The binder covered a largely helical surface of a Pseudomonas protein containing a lysozyme inhibitor LprI-like N-terminal domain, where exposed tyrosines lay among charged and small polar side chains. The binder was a 113-residue nanobody, numbered here sequentially along its chain and not by an antibody scheme. All structures and binding outcomes were computational predictions, and none was measured.

Target sequence, possibly one domain of the protein: MKIHKIIIMLTLSMNAYAIEFTISEDGYNASAKKPVECFDVGDNIVRNTCIAYFQEQSSKQLEETLEIMKKRVTRDSSLFNEAQRNWAAFKASECKLESIPGYAYRDPETQVYLFYEVCSAEMNIQRVEQLKNIQLGCDSCVQ

Starting nanobody: EVQLVESGGGVVQPGGSLRLSCVASRIIFRIRAMAWYRQTPGNQRDWLATILPNGVTFYADSVKGRFTVSRDNAKNTVYLQMNSLRPEDTALYYCRDLTYDYWGQGTLVTVSS

At the start, the binder's CDR2 lay across target Lys96, Tyr113 and Tyr116, while CDR3 reached target Ile45, Asn48, Glu109 and Tyr113. Framework residues Tyr37 and Trp47 also met target Glu109. Each trial applied one or more swaps to the working design, the best up to that point, and was compared with it.

Trial 1 made the swap Tyr59Phe in CDR2, where the tyrosine only grazed target Tyr103. The result was a predicted gain, and Phe59 entered the working design. The new ring was just as marginal to the interface, so the contacts did not explain the benefit of removing the hydroxyl.

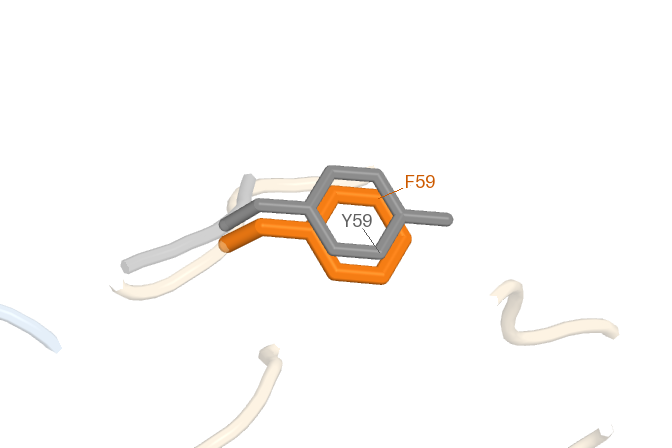
Tyr59Phe, with the old side chain in gray and the new in orange; target residues, blue in these close-ups, are too distant to be drawn here. Dashes in these pictures mark polar contacts in a single prediction; the text follows the consensus of the predictions, so the two can differ.

Trial 2 tested Phe58Ser, replacing a CDR2 ring that packed against target Lys96, Ser99, Tyr103, Val112 and Tyr116. A large predicted loss followed. The variant could not be placed confidently on the target, probably because a small polar serine left this broad, partly nonpolar patch uncovered.

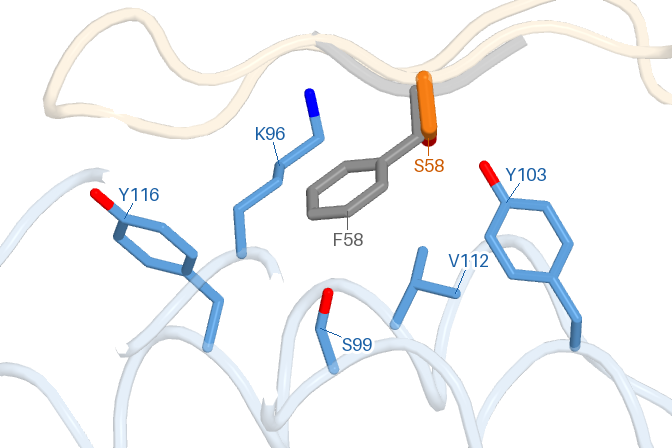
Phe58Ser, laid onto the working design's pose, with target Lys96, Ser99, Tyr103, Val112 and Tyr116.

In trial 3, Arg32Ser replaced a CDR1 arginine that had no stable contact with the target. The swap brought a predicted gain and was kept. Ser32 made no stable contact either, but the backbone of binder Thr99 acquired a hydrogen bond to target Asn48, suggesting an indirect effect on how the loops sat.

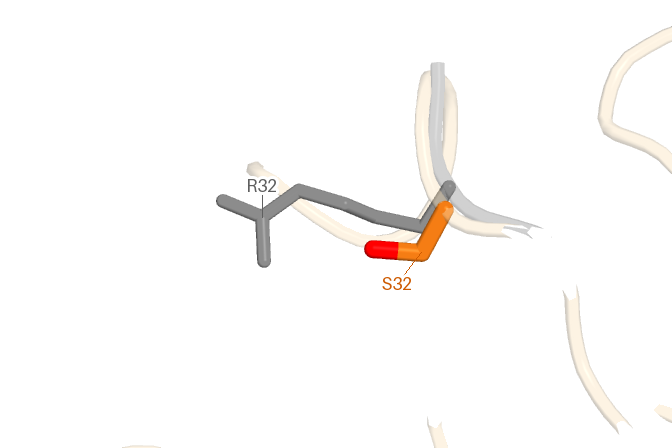
Arg32Ser, with no target residue near enough to be drawn.

Trial 4 combined Leu52Arg and Thr57Lys in CDR2. The leucine had packed against target Tyr113, Tyr116 and Glu117, and the threonine's backbone had hydrogen-bonded to target Lys96. The pair produced a large predicted loss, and no reliable binding arrangement emerged. Arginine may have fitted poorly against the tyrosines, or lysine may have been repelled by target Lys96; the two effects were not separated.

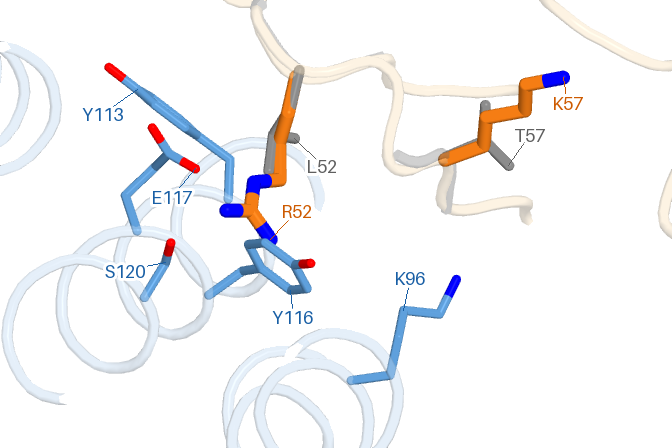
Leu52Arg and Thr57Lys, laid onto the working design's pose, with target Lys96, Tyr113, Tyr116, Glu117 and Ser120.

Trial 5 paired Leu52Phe, at the same tyrosine patch, with Tyr100Ser in CDR3, where the old ring brushed target Ile45 and Thr49. Together they gave a predicted loss. Phe52 retained the leucine's partners, while Ser100 had no lasting contact. Among other shifts, binder Arg30 moved its salt bridge from target Glu56 to Glu63, suggesting a reseated binder, although neither swap could be singled out.

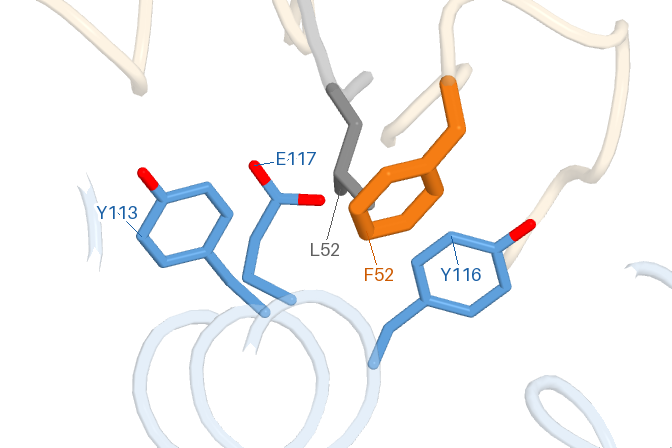
Leu52Phe with target Tyr113, Tyr116 and Glu117.

Trial 6 introduced Asn54Phe in CDR2 and Thr99Met in CDR3. The asparagine had scarcely reached target Tyr116, while the threonine hydrogen-bonded to target Tyr113 and, through its backbone, to Asn48. A predicted gain carried both swaps into the working design. Phe54 packed against target Gln55 and Ser59. Met99 kept the backbone bond and exchanged the Tyr113 bond for packing against target Asn48, Thr49 and Ala52. Binder Arg96 also formed a salt bridge with target Asp107. Fuller coverage of the helix plausibly helped, but the credit belonged to the pair.

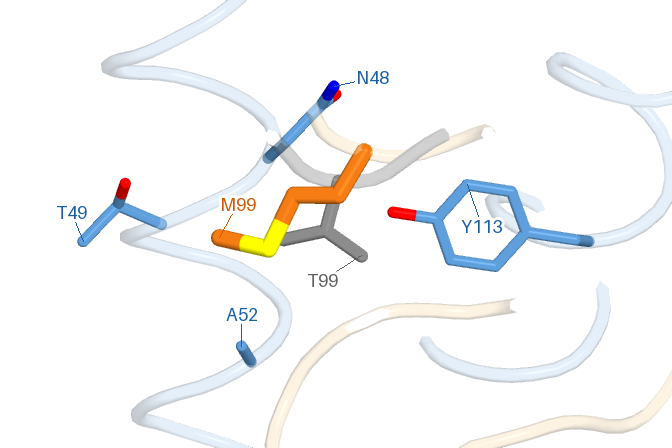
Thr99Met with target Asn48, Thr49, Ala52 and Tyr113.

Trial 7 examined Arg30Asn in CDR1, where the arginine formed a salt bridge with target Glu56. The predicted loss was large. Asn30 held no stable contact, and the bridge from binder Arg96 to target Asp107 also disappeared, although some packing was added elsewhere. The short, neutral amide presumably lacked the reach and charge needed to hold the glutamate.

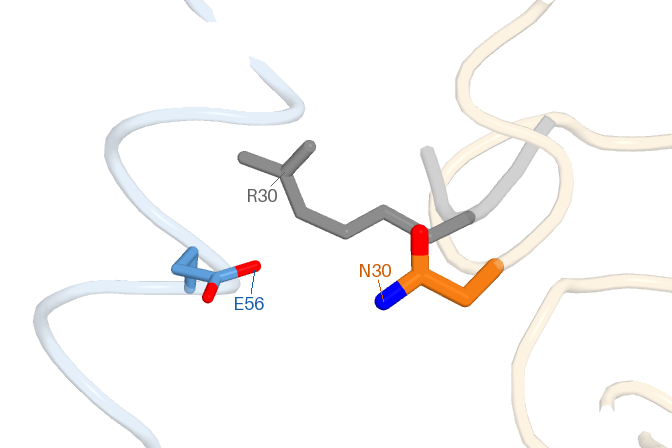
Arg30Asn with target Glu56.

Trial 8 joined Arg30Asn to Ile28Pro, again replacing the partner of target Glu56 and also a CDR1 isoleucine with no consistent target contact. This too was a predicted loss, though a smaller one. Neither new residue engaged the target, and the bridges to target Glu56 and Asp107 were again absent. The contacts did not show why the proline softened the loss.

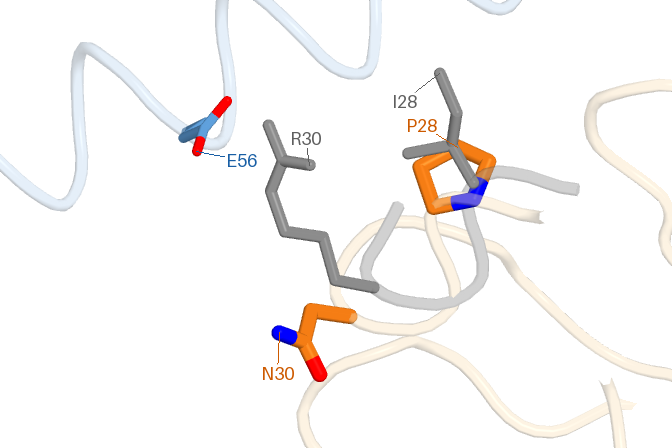
Arg30Asn and Ile28Pro with target Glu56.

Trial 9 applied Leu52Phe alone, with the leucine now resting on target Tyr113 and Tyr116. It caused a large predicted loss. Phe52 kept both partners and also reached target Glu117, so lost contacts were not the explanation. The rigid ring may have suited the space beside the tyrosines less well than the smaller leucine.

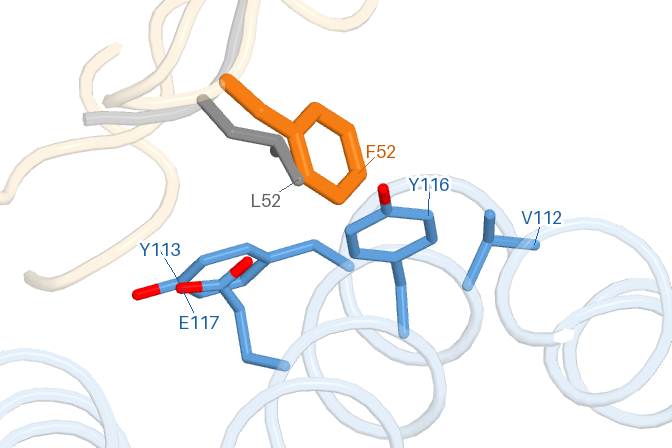
Leu52Phe with target Val112, Tyr113, Tyr116 and Glu117.

In trial 10, Ile31Tyr enlarged a CDR1 residue that lightly touched target Ala52 and Glu56. Predicted binding was essentially unchanged, and the swap was not kept. Tyr31 packed against target Thr49, Ala52 and Glu56 and hydrogen-bonded to the glutamate. However, binder Asp101 came close to target Asp107, and repulsion between them may have offset the added contacts.

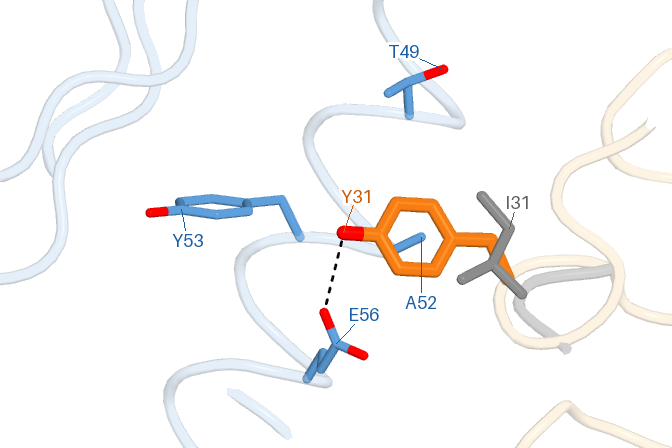
Ile31Tyr with target Thr49, Ala52, Tyr53 and Glu56.

Trial 11 combined Ile28Pro with Ile31Leu, the first isoleucine having no regular partner and the second skimming target Ala52 and Glu56. There was neither a clear predicted gain nor a loss, and the working design stood. Leu31 packed against target Glu56, while Pro28 stayed out of contact. Both positions appeared tolerant, as might be expected at the rim of an interface.

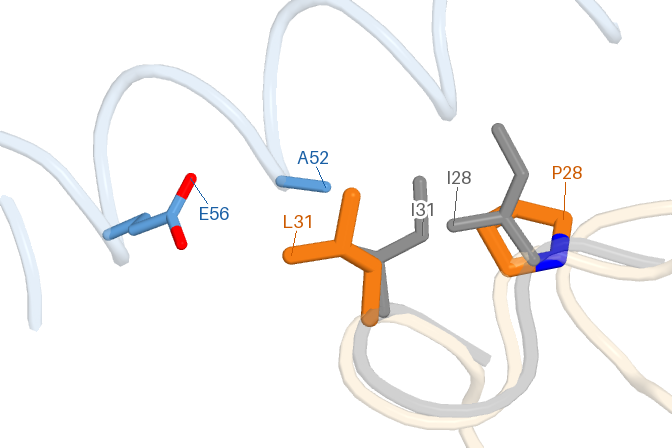
Ile31Leu and Ile28Pro with target Ala52 and Glu56.

Trial 12 tested Val56Met in CDR2, where the valine packed against target Tyr116. The outcome was a large predicted loss. Met56 reached target Ala92 and Lys96 as well as Tyr116, but neighboring binder Thr57 lost its backbone hydrogen bond to target Lys96. The longer side chain probably displaced the lysine or the loop, at a cost the extra packing did not repay.

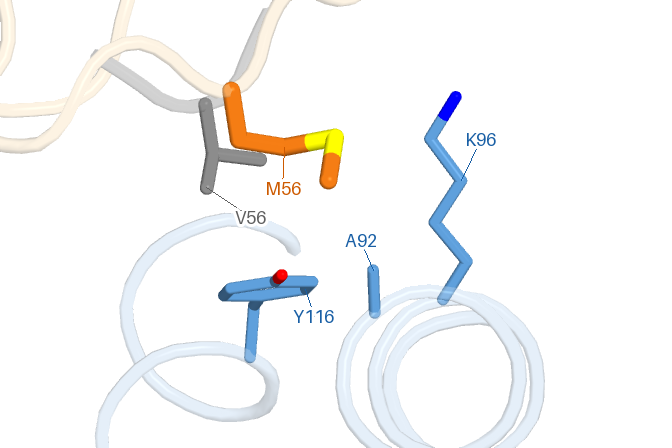
Val56Met with target Ala92, Lys96 and Tyr116.

Trial 13 made the swaps Phe54Lys and Met99Asn. The ring had covered target Gln55 and Ser59, and the methionine target Asn48, Thr49 and Ala52. A predicted loss resulted. Lys54 found no stable partner, and Asn99 hydrogen-bonded to target Tyr113 but gave up the packing and the backbone bond to Asn48. The bridge to target Asp107 also went. This largely reversed trial 6, again suggesting that nonpolar coverage mattered without showing at which position.

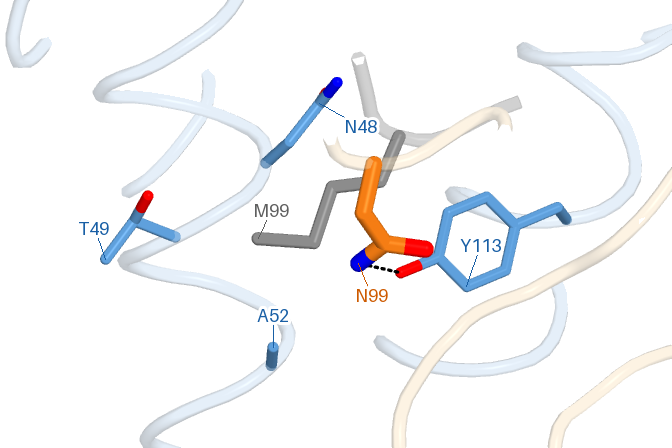
Met99Asn with target Asn48, Thr49, Ala52 and Tyr113.

In trial 14, Tyr100Phe removed the hydroxyl from a CDR3 ring lying against target Ile45. The prediction hardly moved, and the tyrosine was retained. Phe100 made the same contact, suggesting that the hydroxyl contributed little against this nonpolar partner.

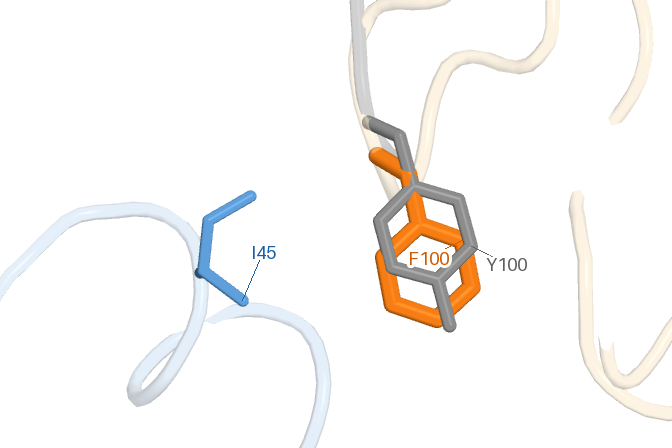
Tyr100Phe with target Ile45.

Trial 15 introduced Ala33Val in CDR1, where the alanine's methyl group packed against target Tyr113. The swap led to a predicted loss. Val33 still met the tyrosine, but binder Arg96 switched its salt bridge from target Asp107 to Glu109. The branched side chain may have been too bulky for this close approach, nudging the surrounding interface.

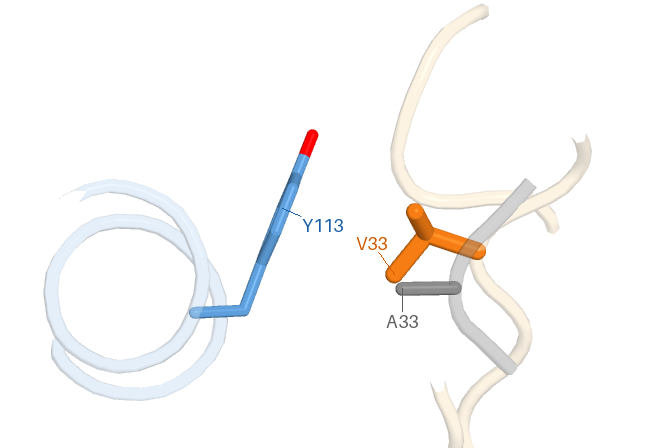
Ala33Val with target Tyr113.

Trial 16 examined Phe54Met, replacing the ring that lay on target Gln55 and Ser59. Predicted binding stayed about level, and Phe54 remained in the working design. Met54 only brushed target Gln55, so the ring's close packing appeared dispensable. This made Met99 the likelier contributor in trial 6, although that swap was never tested alone.

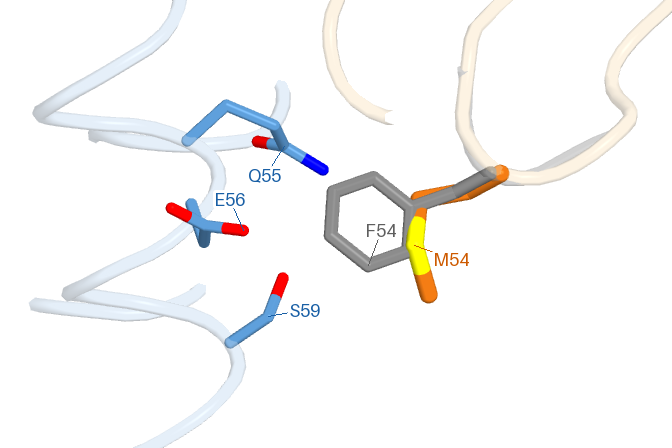
Phe54Met with target Gln55, Glu56 and Ser59.

Trial 17 paired Phe58Met with Leu98Phe in CDR3. The phenylalanine had packed against target Lys96, Val112 and Tyr116, and the leucine against target Glu109 and Tyr113. The combination gave a large predicted loss. Met58 no longer reached target Lys96. Phe98 added packing against target Thr110 and a backbone hydrogen bond to Asn48, while binder Asp101 drew near the like-charged target Asp107. Removing the ring at binder position 58 was a plausible cause, given trial 2, but either swap could have contributed.

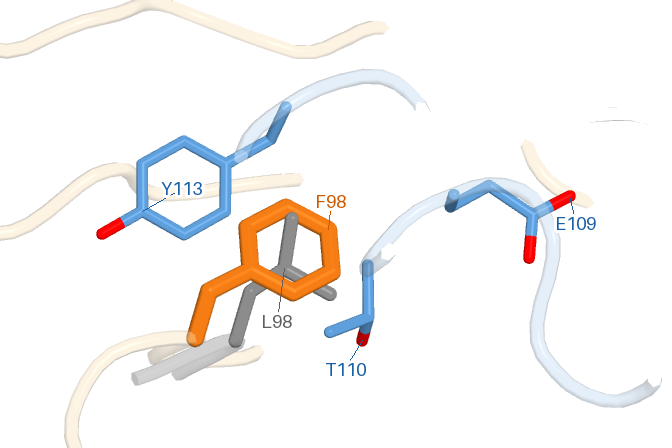
Leu98Phe with target Glu109, Thr110 and Tyr113.

Trial 18 tested Phe58Val, substituting for the ring that covered target Lys96, Val112 and Tyr116. The predicted loss was large, and the model found no dependable placement for the variant. Because valine is also nonpolar, the position seemed to need the size and flat face of a ring as well as hydrophobicity.

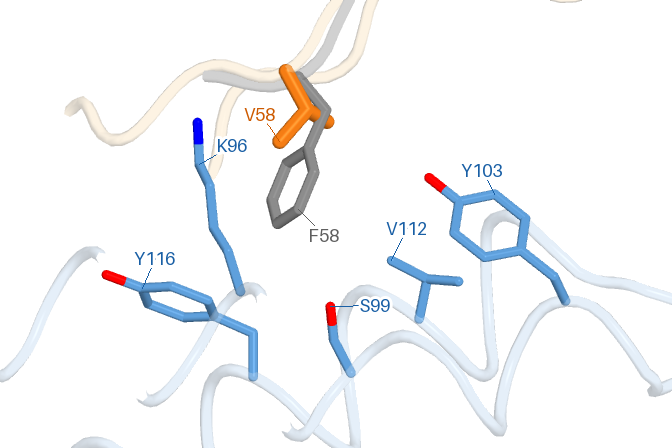
Phe58Val, laid onto the working design's pose, with target Lys96, Ser99, Tyr103, Val112 and Tyr116.

The best design overall was the one reached in trial 6, carrying Arg32Ser, Asn54Phe, Tyr59Phe and Thr99Met. It showed a large predicted gain over the starting nanobody, and its interface was modelled with confidence.

Final nanobody: EVQLVESGGGVVQPGGSLRLSCVASRIIFRISAMAWYRQTPGNQRDWLATILPFGVTFFADSVKGRFTVSRDNAKNTVYLQMNSLRPEDTALYYCRDLMYDYWGQGTLVTVSS

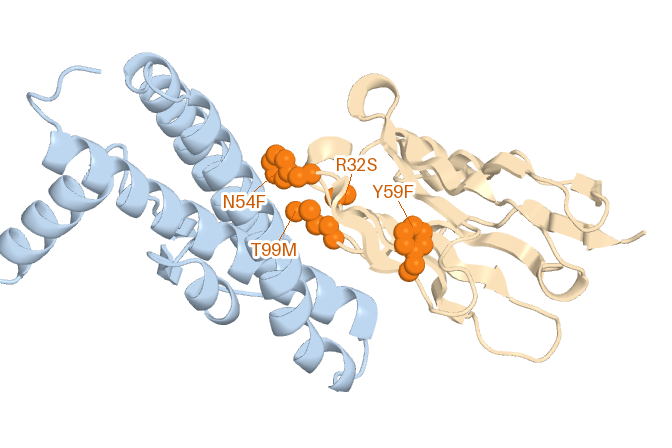
The final complex, with the target in pale blue, the binder in pale orange and the side chains that differ from the start as orange spheres.

Against this target, the predictions favored a closely fitted nonpolar core. Binder Phe58 supplied an aromatic ring against target Lys96, Val112 and Tyr116, while compact Ala33, Leu52 and Val56 fitted against target Tyr113 and Tyr116. Around the core, they favored a long, positive side chain at binder position 30 for target Glu56, and an intact backbone hydrogen bond from binder Thr57 to target Lys96. The best design also paired binder Arg96 with target Asp107 and laid Met99 along target Asn48, Thr49 and Ala52, although neither feature was tested in isolation. Binder position 31 tolerated leucine or tyrosine, position 54 phenylalanine or methionine, and position 100 tyrosine or phenylalanine.

The predictions argued against shrinking binder Phe58, removing the charge of Arg30, or enlarging Ala33, Leu52 or Val56. Extra bulk at those last three positions brought a predicted loss even when it added contacts.